The target is a YcfA family protein, with this sequence: MKKISPTDWKTQVRIFEKAGCTFIRQSGDHLIFHHPSAKRAVVIPRYDEVPVTIILNNMKTIGMTREDYLRQIHE

The starting antibody Fv, numbered sequentially along each chain, is: VH: QVQLQESGPGLVKPSQTLSLTCSFSGFSLSSNYYGLGWIRQPSGKGLEWLAHIDWDDDKNYNPSLKSRLTISKDTSKNQVSLKITSVTAADTAVYFCAHSYTPNQPYRYWGQGTLVTVSS VL: DIQMTQSTSSLSASVGDRVTITCRASQSIGINLNWYQQKPGKAVKLLIYYAEIDFSGVPSRFSGSGSGTDYTLTISSLQQEDFATYFCQQSLSSSTTFGQGTKLEIK

Predicted structure:
Amino acid sequence: MKKISPTDWKTQVRIFEKAGCTFIRQSGDHLIFHHPSAKRAVVIPRYDEVPVTIILNNMKTIGMTREDYLRQIHE
Amino acid sequence: QVQLQESGPGLVKPSQTLSLTCSFSGFSLSSNYYGLGWIRQPSGKGLEWLAHIDWDDDKNYNPSLKSRLTISKDTSKNQVSLKITSVTAADTAVYFCAHSYTPNQPYRYWGQGTLVTVSS
Amino acid sequence: DIQMTQSTSSLSASVGDRVTITCRASQSIGINLNWYQQKPGKAVKLLIYYAEIDFSGVPSRFSGSGSGTDYTLTISSLQQEDFATYFCQQSLSSSTTFGQGTKLEIK
Repeated sequence: MKKISPTDWKTQVRIFEKAGCTFIRQSGDHLIFHHPSAKRAVVIPRYDEVPVTIILNNMKTIGMTREDYLRQIHE
Repeated sequence: QVQLQESGPGLVKPSQTLSLTCSFSGFSLSSNYYGLGWIRQPSGKGLEWLAHIDWDDDKNYNPSLKSRLTISKDTSKNQVSLKITSVTAADTAVYFCAHSYTPNQPYRYWGQGTLVTVSS
Repeated sequence: DIQMTQSTSSLSASVGDRVTITCRASQSIGINLNWYQQKPGKAVKLLIYYAEIDFSGVPSRFSGSGSGTDYTLTISSLQQEDFATYFCQQSLSSSTTFGQGTKLEIK
């Protein structure tokens, strides 16, 4: 089973935009996104290595499965 | 696949109203976070943003031109229109429509543009 | 409101050169900086958005960098098809603005 690993912030933006997120604004070094099926914002910090905990929380926020995420990362 | 096509009168006389239409496919302005903007380019010059309209009918205008601009949409026809009143030679340009997700986003797909000449 | 300045209006270069095009904002705009390519008679194409992210189908020789007020577009090895005019755009405000363009010409 492949693991979800840290990525840079640009990879996170591409994945979550493909999943239906829309960029709203930057707050400090954090990028704020909205998703129509989410109750809260998706937040992506502008890090060279975005921690897996943040990735998993954002996936949960929009209902993205591990399988969907891993398919997107290999594009 | 997103496609956009501008249409306009080609030639307009000074003081008249210029009307432009953008016909599009591959997305709907009834969908969340989709929008369409108008940008123009006089010959040999840069790009000037004019207006933007969103799926929820929110509208934004270039402040220096706001009094002369009206943007509107017809979602049943997949069309967005721009009107520019009281035209002068300074309004001679190629006019582009372009697609974005929200007003503070890049314009991801553009039409080919339509030339409008303001001349007596 | 927010002015975008491309101080170089025209730049000459040869195939294979590394080319850098600059853009300056009149205030801090964060990642809200986008780059476009325009060739005569062609639709405008998005190249780079959010300062650094390459758009779909854009060759890897194009890259963006910068933050705050100073931004650059870099073409690592210039190709024949890259001769065009390049525009920056701020998307921070709902009243978005473009730089005046930098025309990249064959030497």

All structures and effects on binding described here are computed predictions, and none has been tested by experiment.

What happens when the light chain takes N to D at position 32 and I to Y at position 53? The pair is predicted to be deleterious. In the starting design, our incumbent, light-chain N32 in CDR-L1 only grazes target F23 and Q26, while I53 in CDR-L2 rests against W9, K10, V13 and R14 on a target helix. The variant has no reliable pose. Tyrosine may crowd that helix, but the new negative charge could also matter.

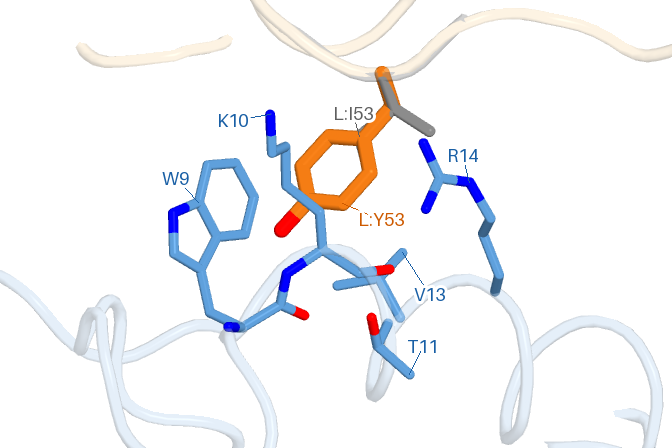
Light-chain I to Y at position 53 is overlaid on the earlier pose, with the old side chain gray, the new one orange and target W9, K10, V13 and R14 blue. Here and below, any dashes link polar atoms that lie close in one sampled model; the text goes by what most predictions agree on, which may be fewer bonds.

How does the design respond to light-chain E to Q at position 52 with D to W at position 54? This trial is also predicted to be deleterious. In the incumbent, light-chain E52 touches target W9 and forms a salt bridge with R46, while light-chain D54 pairs with target R14. Both replacements are uncharged, so lost attraction to the arginines is a plausible cause, though the variant cannot be placed confidently.

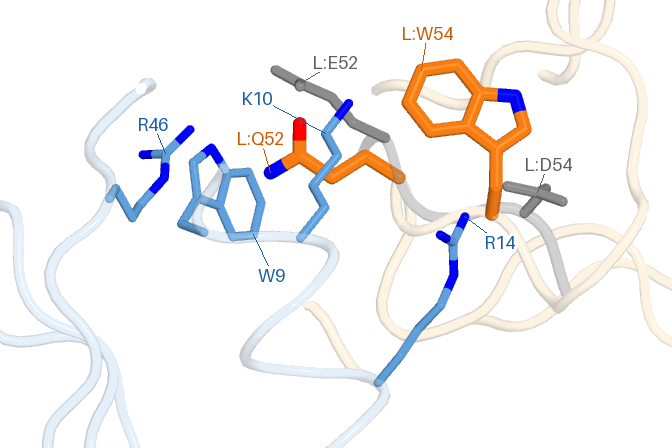
Light-chain E to Q at position 52 and D to W at position 54 appear with target W9, K10, R14 and R46.

What about light-chain I to P at position 31, together with Y to G at position 49? The predicted effect is deleterious. Light-chain I31 in CDR-L1 lies against target F23, Q26, L31 and R46, and its backbone hydrogen bonds to Q26. Light-chain Y49, a framework residue, hydrogen bonds to target E17. Proline constrains the backbone and glycine removes the side chain, so either could explain why no dependable pose emerges.

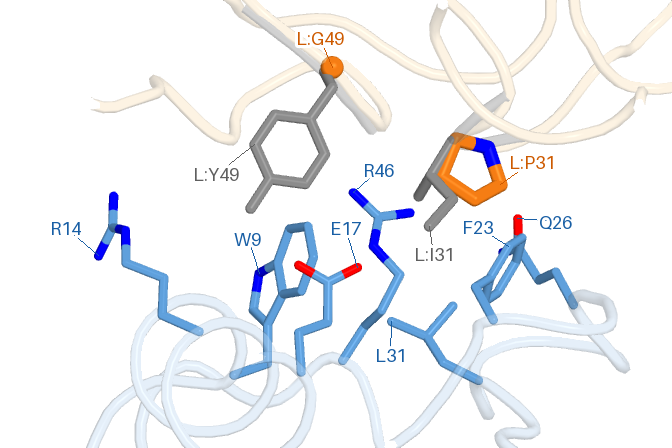
Light-chain I to P at position 31 and Y to G at position 49 are overlaid on the earlier pose near target E17, F23, Q26 and L31.

Where does heavy-chain Y to Q at position 33 lead when joined by light-chain I to E at position 31? Together they are predicted to be deleterious. Heavy-chain Y33 in CDR-H1 contacts target T22 and H34 in the incumbent, but the variant's contacts are uncertain. Glutamate would bring a charge beside the nonpolar target F23 and L31, which may be costly, although this trial cannot separate the substitutions.

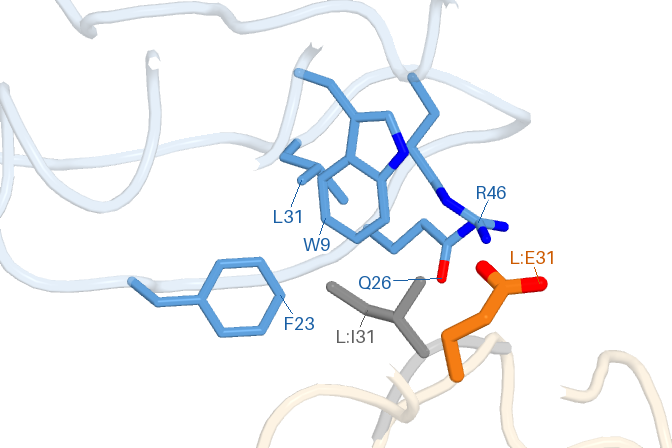
Light-chain I to E at position 31 is laid onto the earlier pose beside target F23, Q26, L31 and R46.

What follows from light-chain Y to A at position 50 and I to F at position 53? The prediction is again deleterious. Light-chain Y50 in CDR-L2 does two jobs, packing against target V13 and F23 and hydrogen bonding to E17. Alanine has neither the ring nor the hydroxyl, and phenylalanine may be too bulky against the target helix. Without a trustworthy pose, both explanations remain inferences.

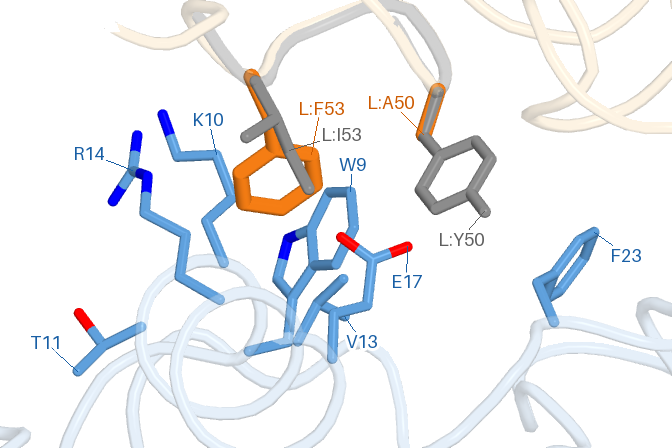
Light-chain Y to A at position 50 and I to F at position 53 are overlaid on the earlier pose with target W9, V13, E17 and F23.

How does heavy-chain T to Y at position 102 fare alongside light-chain I to N at position 31? The combination is predicted to be neutral, and the incumbent stays. The pose shifts, however. Heavy-chain Y102 in CDR-H3 meets target I24, whereas threonine meets T22, and light-chain N31 has no steady contact. Heavy-chain Y101 gains packing with target T22 and I24 and a hydrogen bond to H34. In exchange, heavy-chain Y33 leaves target T22, heavy-chain R108 loses its salt bridge to target E17, and light-chain Y50 leaves target V13. Gains and losses appear to cancel.

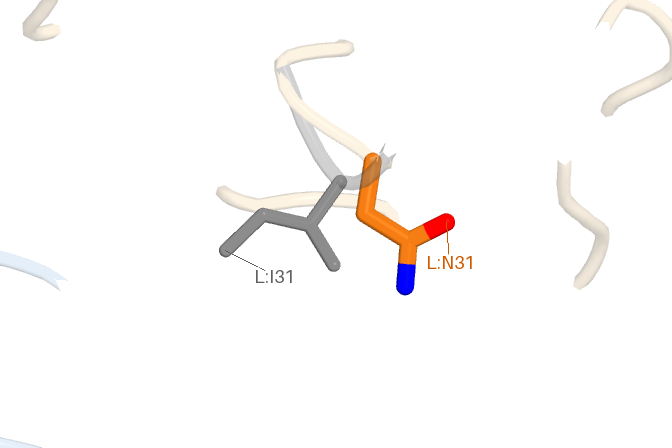
Light-chain I to N at position 31 is shown with the old binder laid onto the new pose and no target residue close enough to draw.

What does light-chain D to P at position 54 do by itself? It is predicted to be deleterious. Proline cannot reproduce the aspartate's salt bridge with target R14, and the variant finds no convincing placement. The charge probably matters, although proline could also distort CDR-L2.

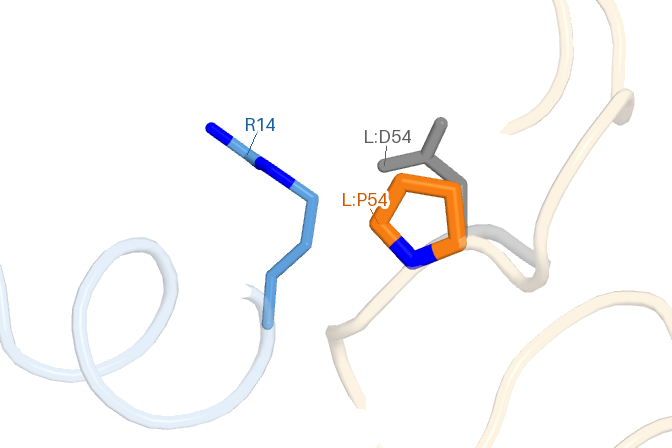
Light-chain D to P at position 54 is shown beside target R14.

And light-chain Y to W at position 50? This substitution, too, is predicted to be deleterious. Tryptophan stays aromatic, but it is larger and lacks tyrosine's hydroxyl. Its pose is unresolved, so we can only infer that the site formed by target V13, E17 and F23 favors tyrosine's particular shape and hydrogen bonding.

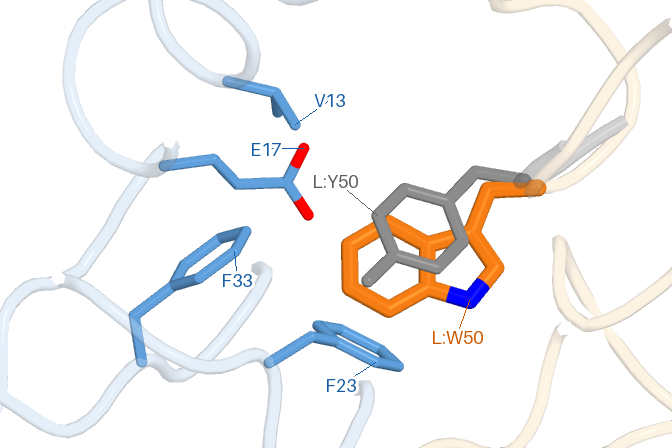
Light-chain Y to W at position 50 is superimposed on the earlier pose among target V13, E17, F23 and F33.

What if light-chain I to N at position 31 comes alone? Here it is predicted to be deleterious. No reliable pose remains, and polar asparagine is presumably a poor substitute for isoleucine against target F23 and L31. Since the earlier pairing with heavy-chain Y102 is neutral, that tyrosine seems to compensate, perhaps by supporting the shifted pose.

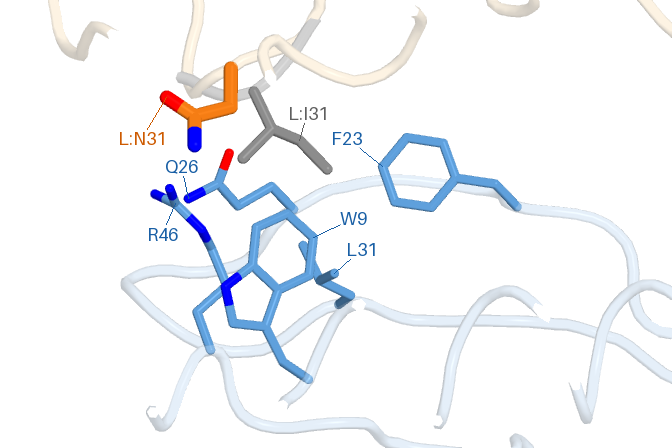
Light-chain I to N at position 31 is overlaid on the earlier pose near target F23, Q26, L31 and R46.

What should we expect from heavy-chain Y to W at position 33 with Q to L at position 105? The pair is predicted to be deleterious. Heavy-chain Q105 in CDR-H3 lies against target F23 and hydrogen bonds to its backbone, a bond that leucine's side chain cannot make. Tryptophan, meanwhile, would add bulk near target T22 and H34. The variant's placement is uncertain, and either change could be responsible.

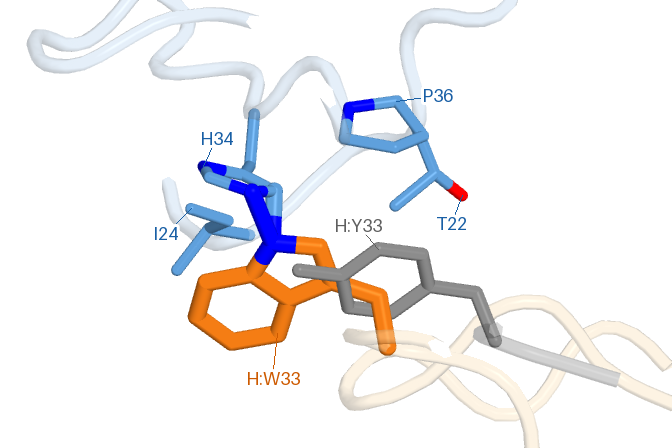
Heavy-chain Y to W at position 33 appears with target T22, I24, H34 and P36.

How do light-chain I to Y at position 31 and D to Y at position 54 compare with the incumbent? Their predicted effect is deleterious. One puts a large ring where isoleucine fits against target F23, Q26, L31 and R46, and the other removes the charge facing target R14. Crowding and a lost salt bridge are reasonable suspects, but there is no firm pose to check them against.

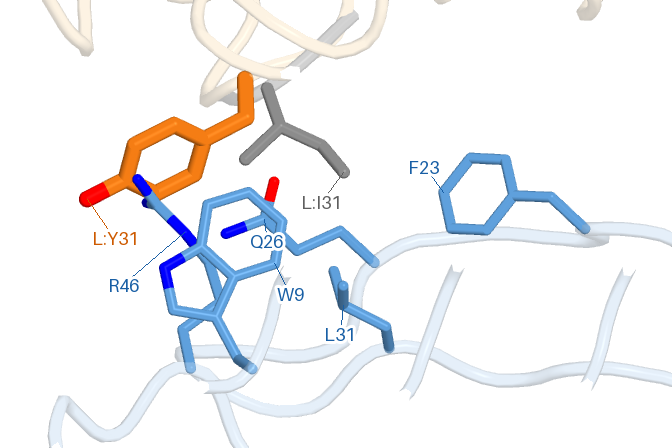
Light-chain I to Y at position 31 is laid onto the earlier pose with target F23, Q26, L31 and R46.

What comes of heavy-chain Y to L at position 33 plus light-chain Y to I at position 50? This trial is predicted to be deleterious, leaving the starting design as the incumbent. The tyrosine by target T22 and H34 and the one by target V13, E17 and F23 both become aliphatic. No credible pose results, which suggests that hydrophobicity alone is insufficient at one or both sites.

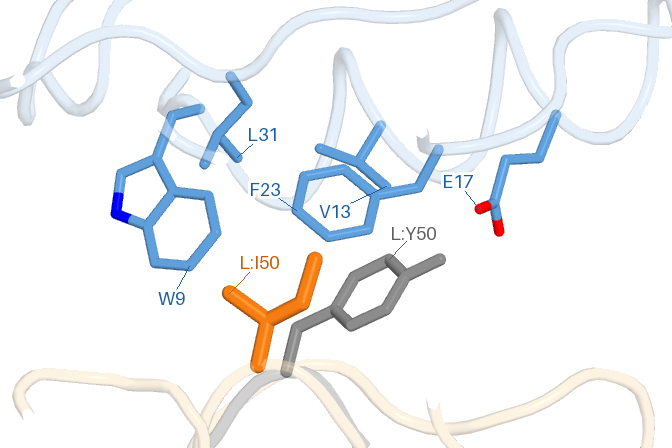
Light-chain Y to I at position 50 is shown with target V13, E17 and F23.

What happens with light-chain I to V at position 31 and I to V at position 53? The pair is predicted to be beneficial, and this variant becomes the incumbent. Light-chain V31 keeps the backbone hydrogen bond to target Q26 and the packing with Q26, L31 and R46, but gives up F23. Light-chain V53 retains target W9, K10 and R14, but gives up V13. Heavy-chain T102 also loses touch with target T22. These losses do not explain the gain. Perhaps the shorter branched side chains fit more easily, though neither can be credited alone.

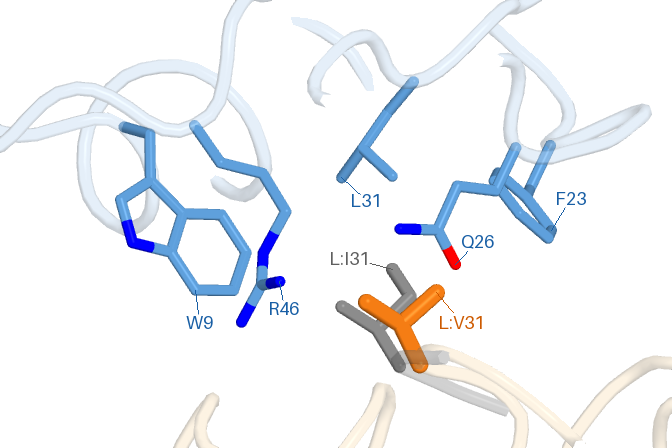
Light-chain I to V at position 31 appears beside target F23, Q26, L31 and R46.

How does this incumbent respond to heavy-chain Q to N at position 105? The substitution is predicted to be beneficial and is carried forward with the valines. Asparagine keeps the hydrogen bond to the backbone of target F23 while dropping glutamine's packing against that residue. The polar bond therefore seems the important part, and a shorter amide may make it with less flexibility to lose.

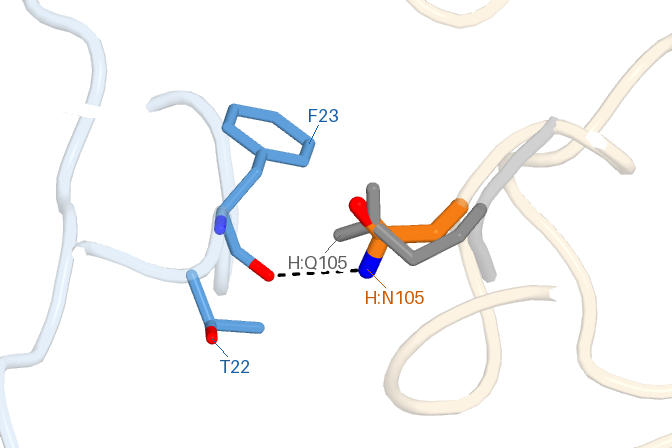
Heavy-chain Q to N at position 105 is shown with target T22 and F23.

What about D to H at position 54 of the heavy chain? The predicted effect is beneficial, so histidine joins the incumbent. Neither residue at this CDR-H2 position has a lasting contact with the target. The substitution removes a negative charge, but the contacts do not explain the result.

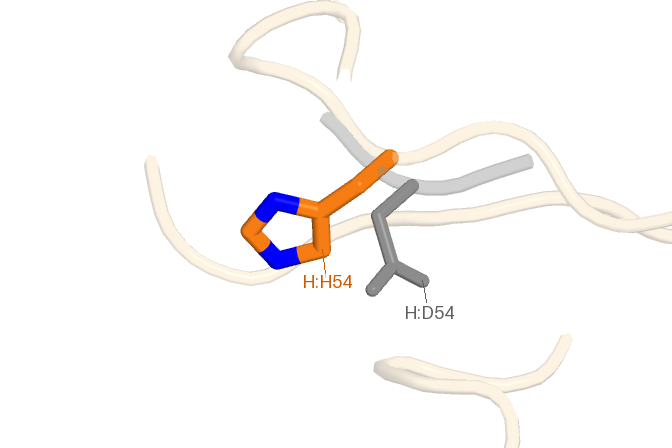
Heavy-chain D to H at position 54 is shown with no target residue near enough to draw.

Where do heavy-chain Y to Q at position 101 and R to N at position 108 take us? They are predicted to be deleterious, and neither is kept. In the incumbent's CDR-H3, Y101 rests on target T22 and R108 forms a salt bridge with target E17. Glutamine only brushes T22, and asparagine makes no steady contact. Either loss, or both, could account for the decline.

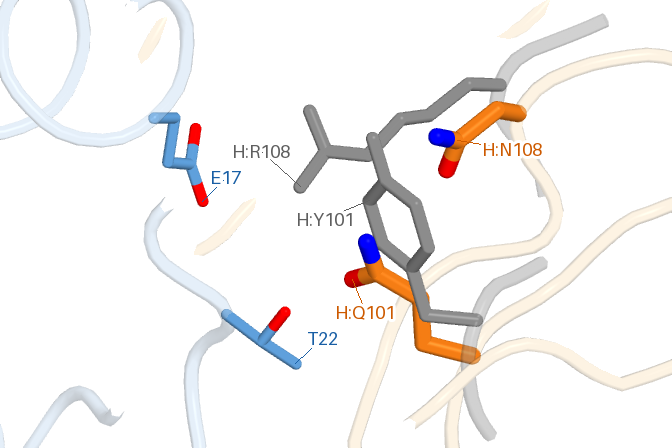
Heavy-chain Y to Q at position 101 and R to N at position 108 appear with target E17 and T22.

What follows from heavy-chain Y to Q at position 33 with D to S at position 58? This pair is predicted to be beneficial, and both enter the incumbent. Heavy-chain Y33 by now lies against target H34 and P36. Glutamine preserves that packing and adds hydrogen bonds to target T22 and H34, polar partners suited to an amide. Heavy-chain position 58, in CDR-H2, has no steady contact before or after. The new bonds offer an explanation, but neither substitution is tested alone. The earlier setback with heavy-chain Q33 may thus reflect its partner, light-chain E31, or the different background.

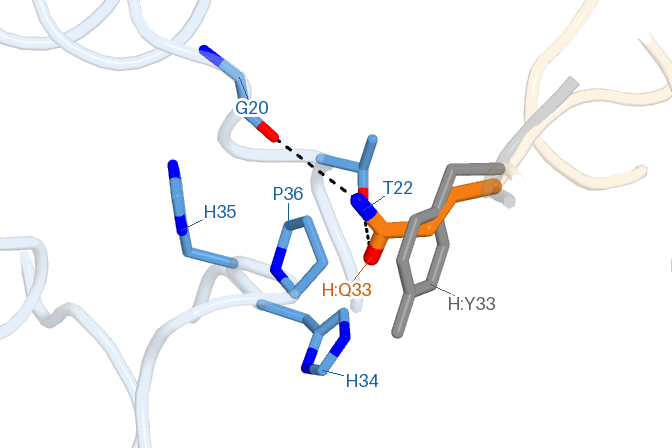
Heavy-chain Y to Q at position 33 is shown among target T22, H34 and P36.

This incumbent is the best design overall, and it is predicted to be far better than the start. It carries light-chain V31 and V53 with heavy-chain Q33, H54, S58 and N105: VH: QVQLQESGPGLVKPSQTLSLTCSFSGFSLSSNQYGLGWIRQPSGKGLEWLAHIHWDDSKNYNPSLKSRLTISKDTSKNQVSLKITSVTAADTAVYFCAHSYTPNNPYRYWGQGTLVTVSS VL: DIQMTQSTSSLSASVGDRVTITCRASQSIGVNLNWYQQKPGKAVKLLIYYAEVDFSGVPSRFSGSGSGTDYTLTISSLQQEDFATYFCQQSLSSSTTFGQGTKLEIK

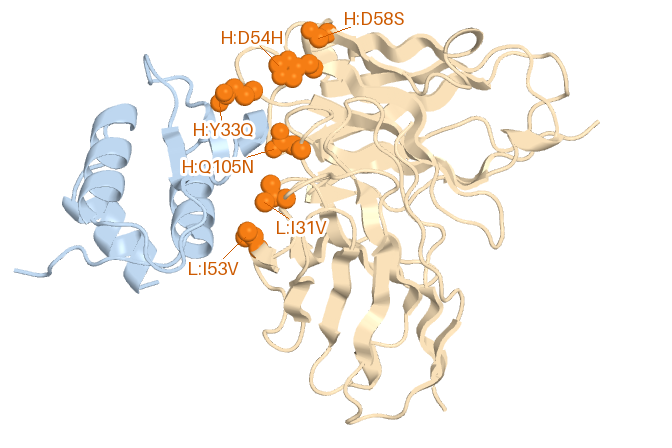
The whole final complex shows the target in pale blue and the binder in pale orange, with side chains that differ from the start as orange spheres.

What, then, does this target want from a binder? On the light chain, the predictions favor compact, branched, nonpolar residues at positions 31 and 53, with one valine against target Q26, L31 and R46 and the other against target W9, K10 and R14. They favor tyrosine at light-chain position 50, where it packs with target V13, F23 and F33 and joins light-chain Y49 in hydrogen bonding to target E17. They also favor complementary charges: light-chain E52 for target R46, light-chain D54 for target R14, and heavy-chain R108 for target E17.

Along the target's strands, the favored design offers heavy-chain amides, with Q33 bonding to target T22 and H34 and N105 to the backbone of target F23, while heavy-chain Y101 covers target T22. Heavy-chain H54 and S58 come with no evident contact role.

The predictions argue against large rings at light-chain positions 31 and 53, proline or polar residues at light-chain position 31, replacing the light-chain tyrosines at 49 and 50, and removing the salt bridges. Many of these warnings rest on paired substitutions, so the firmest are those tested singly, all on the light chain: asparagine at 31, tryptophan at 50 and proline at 54.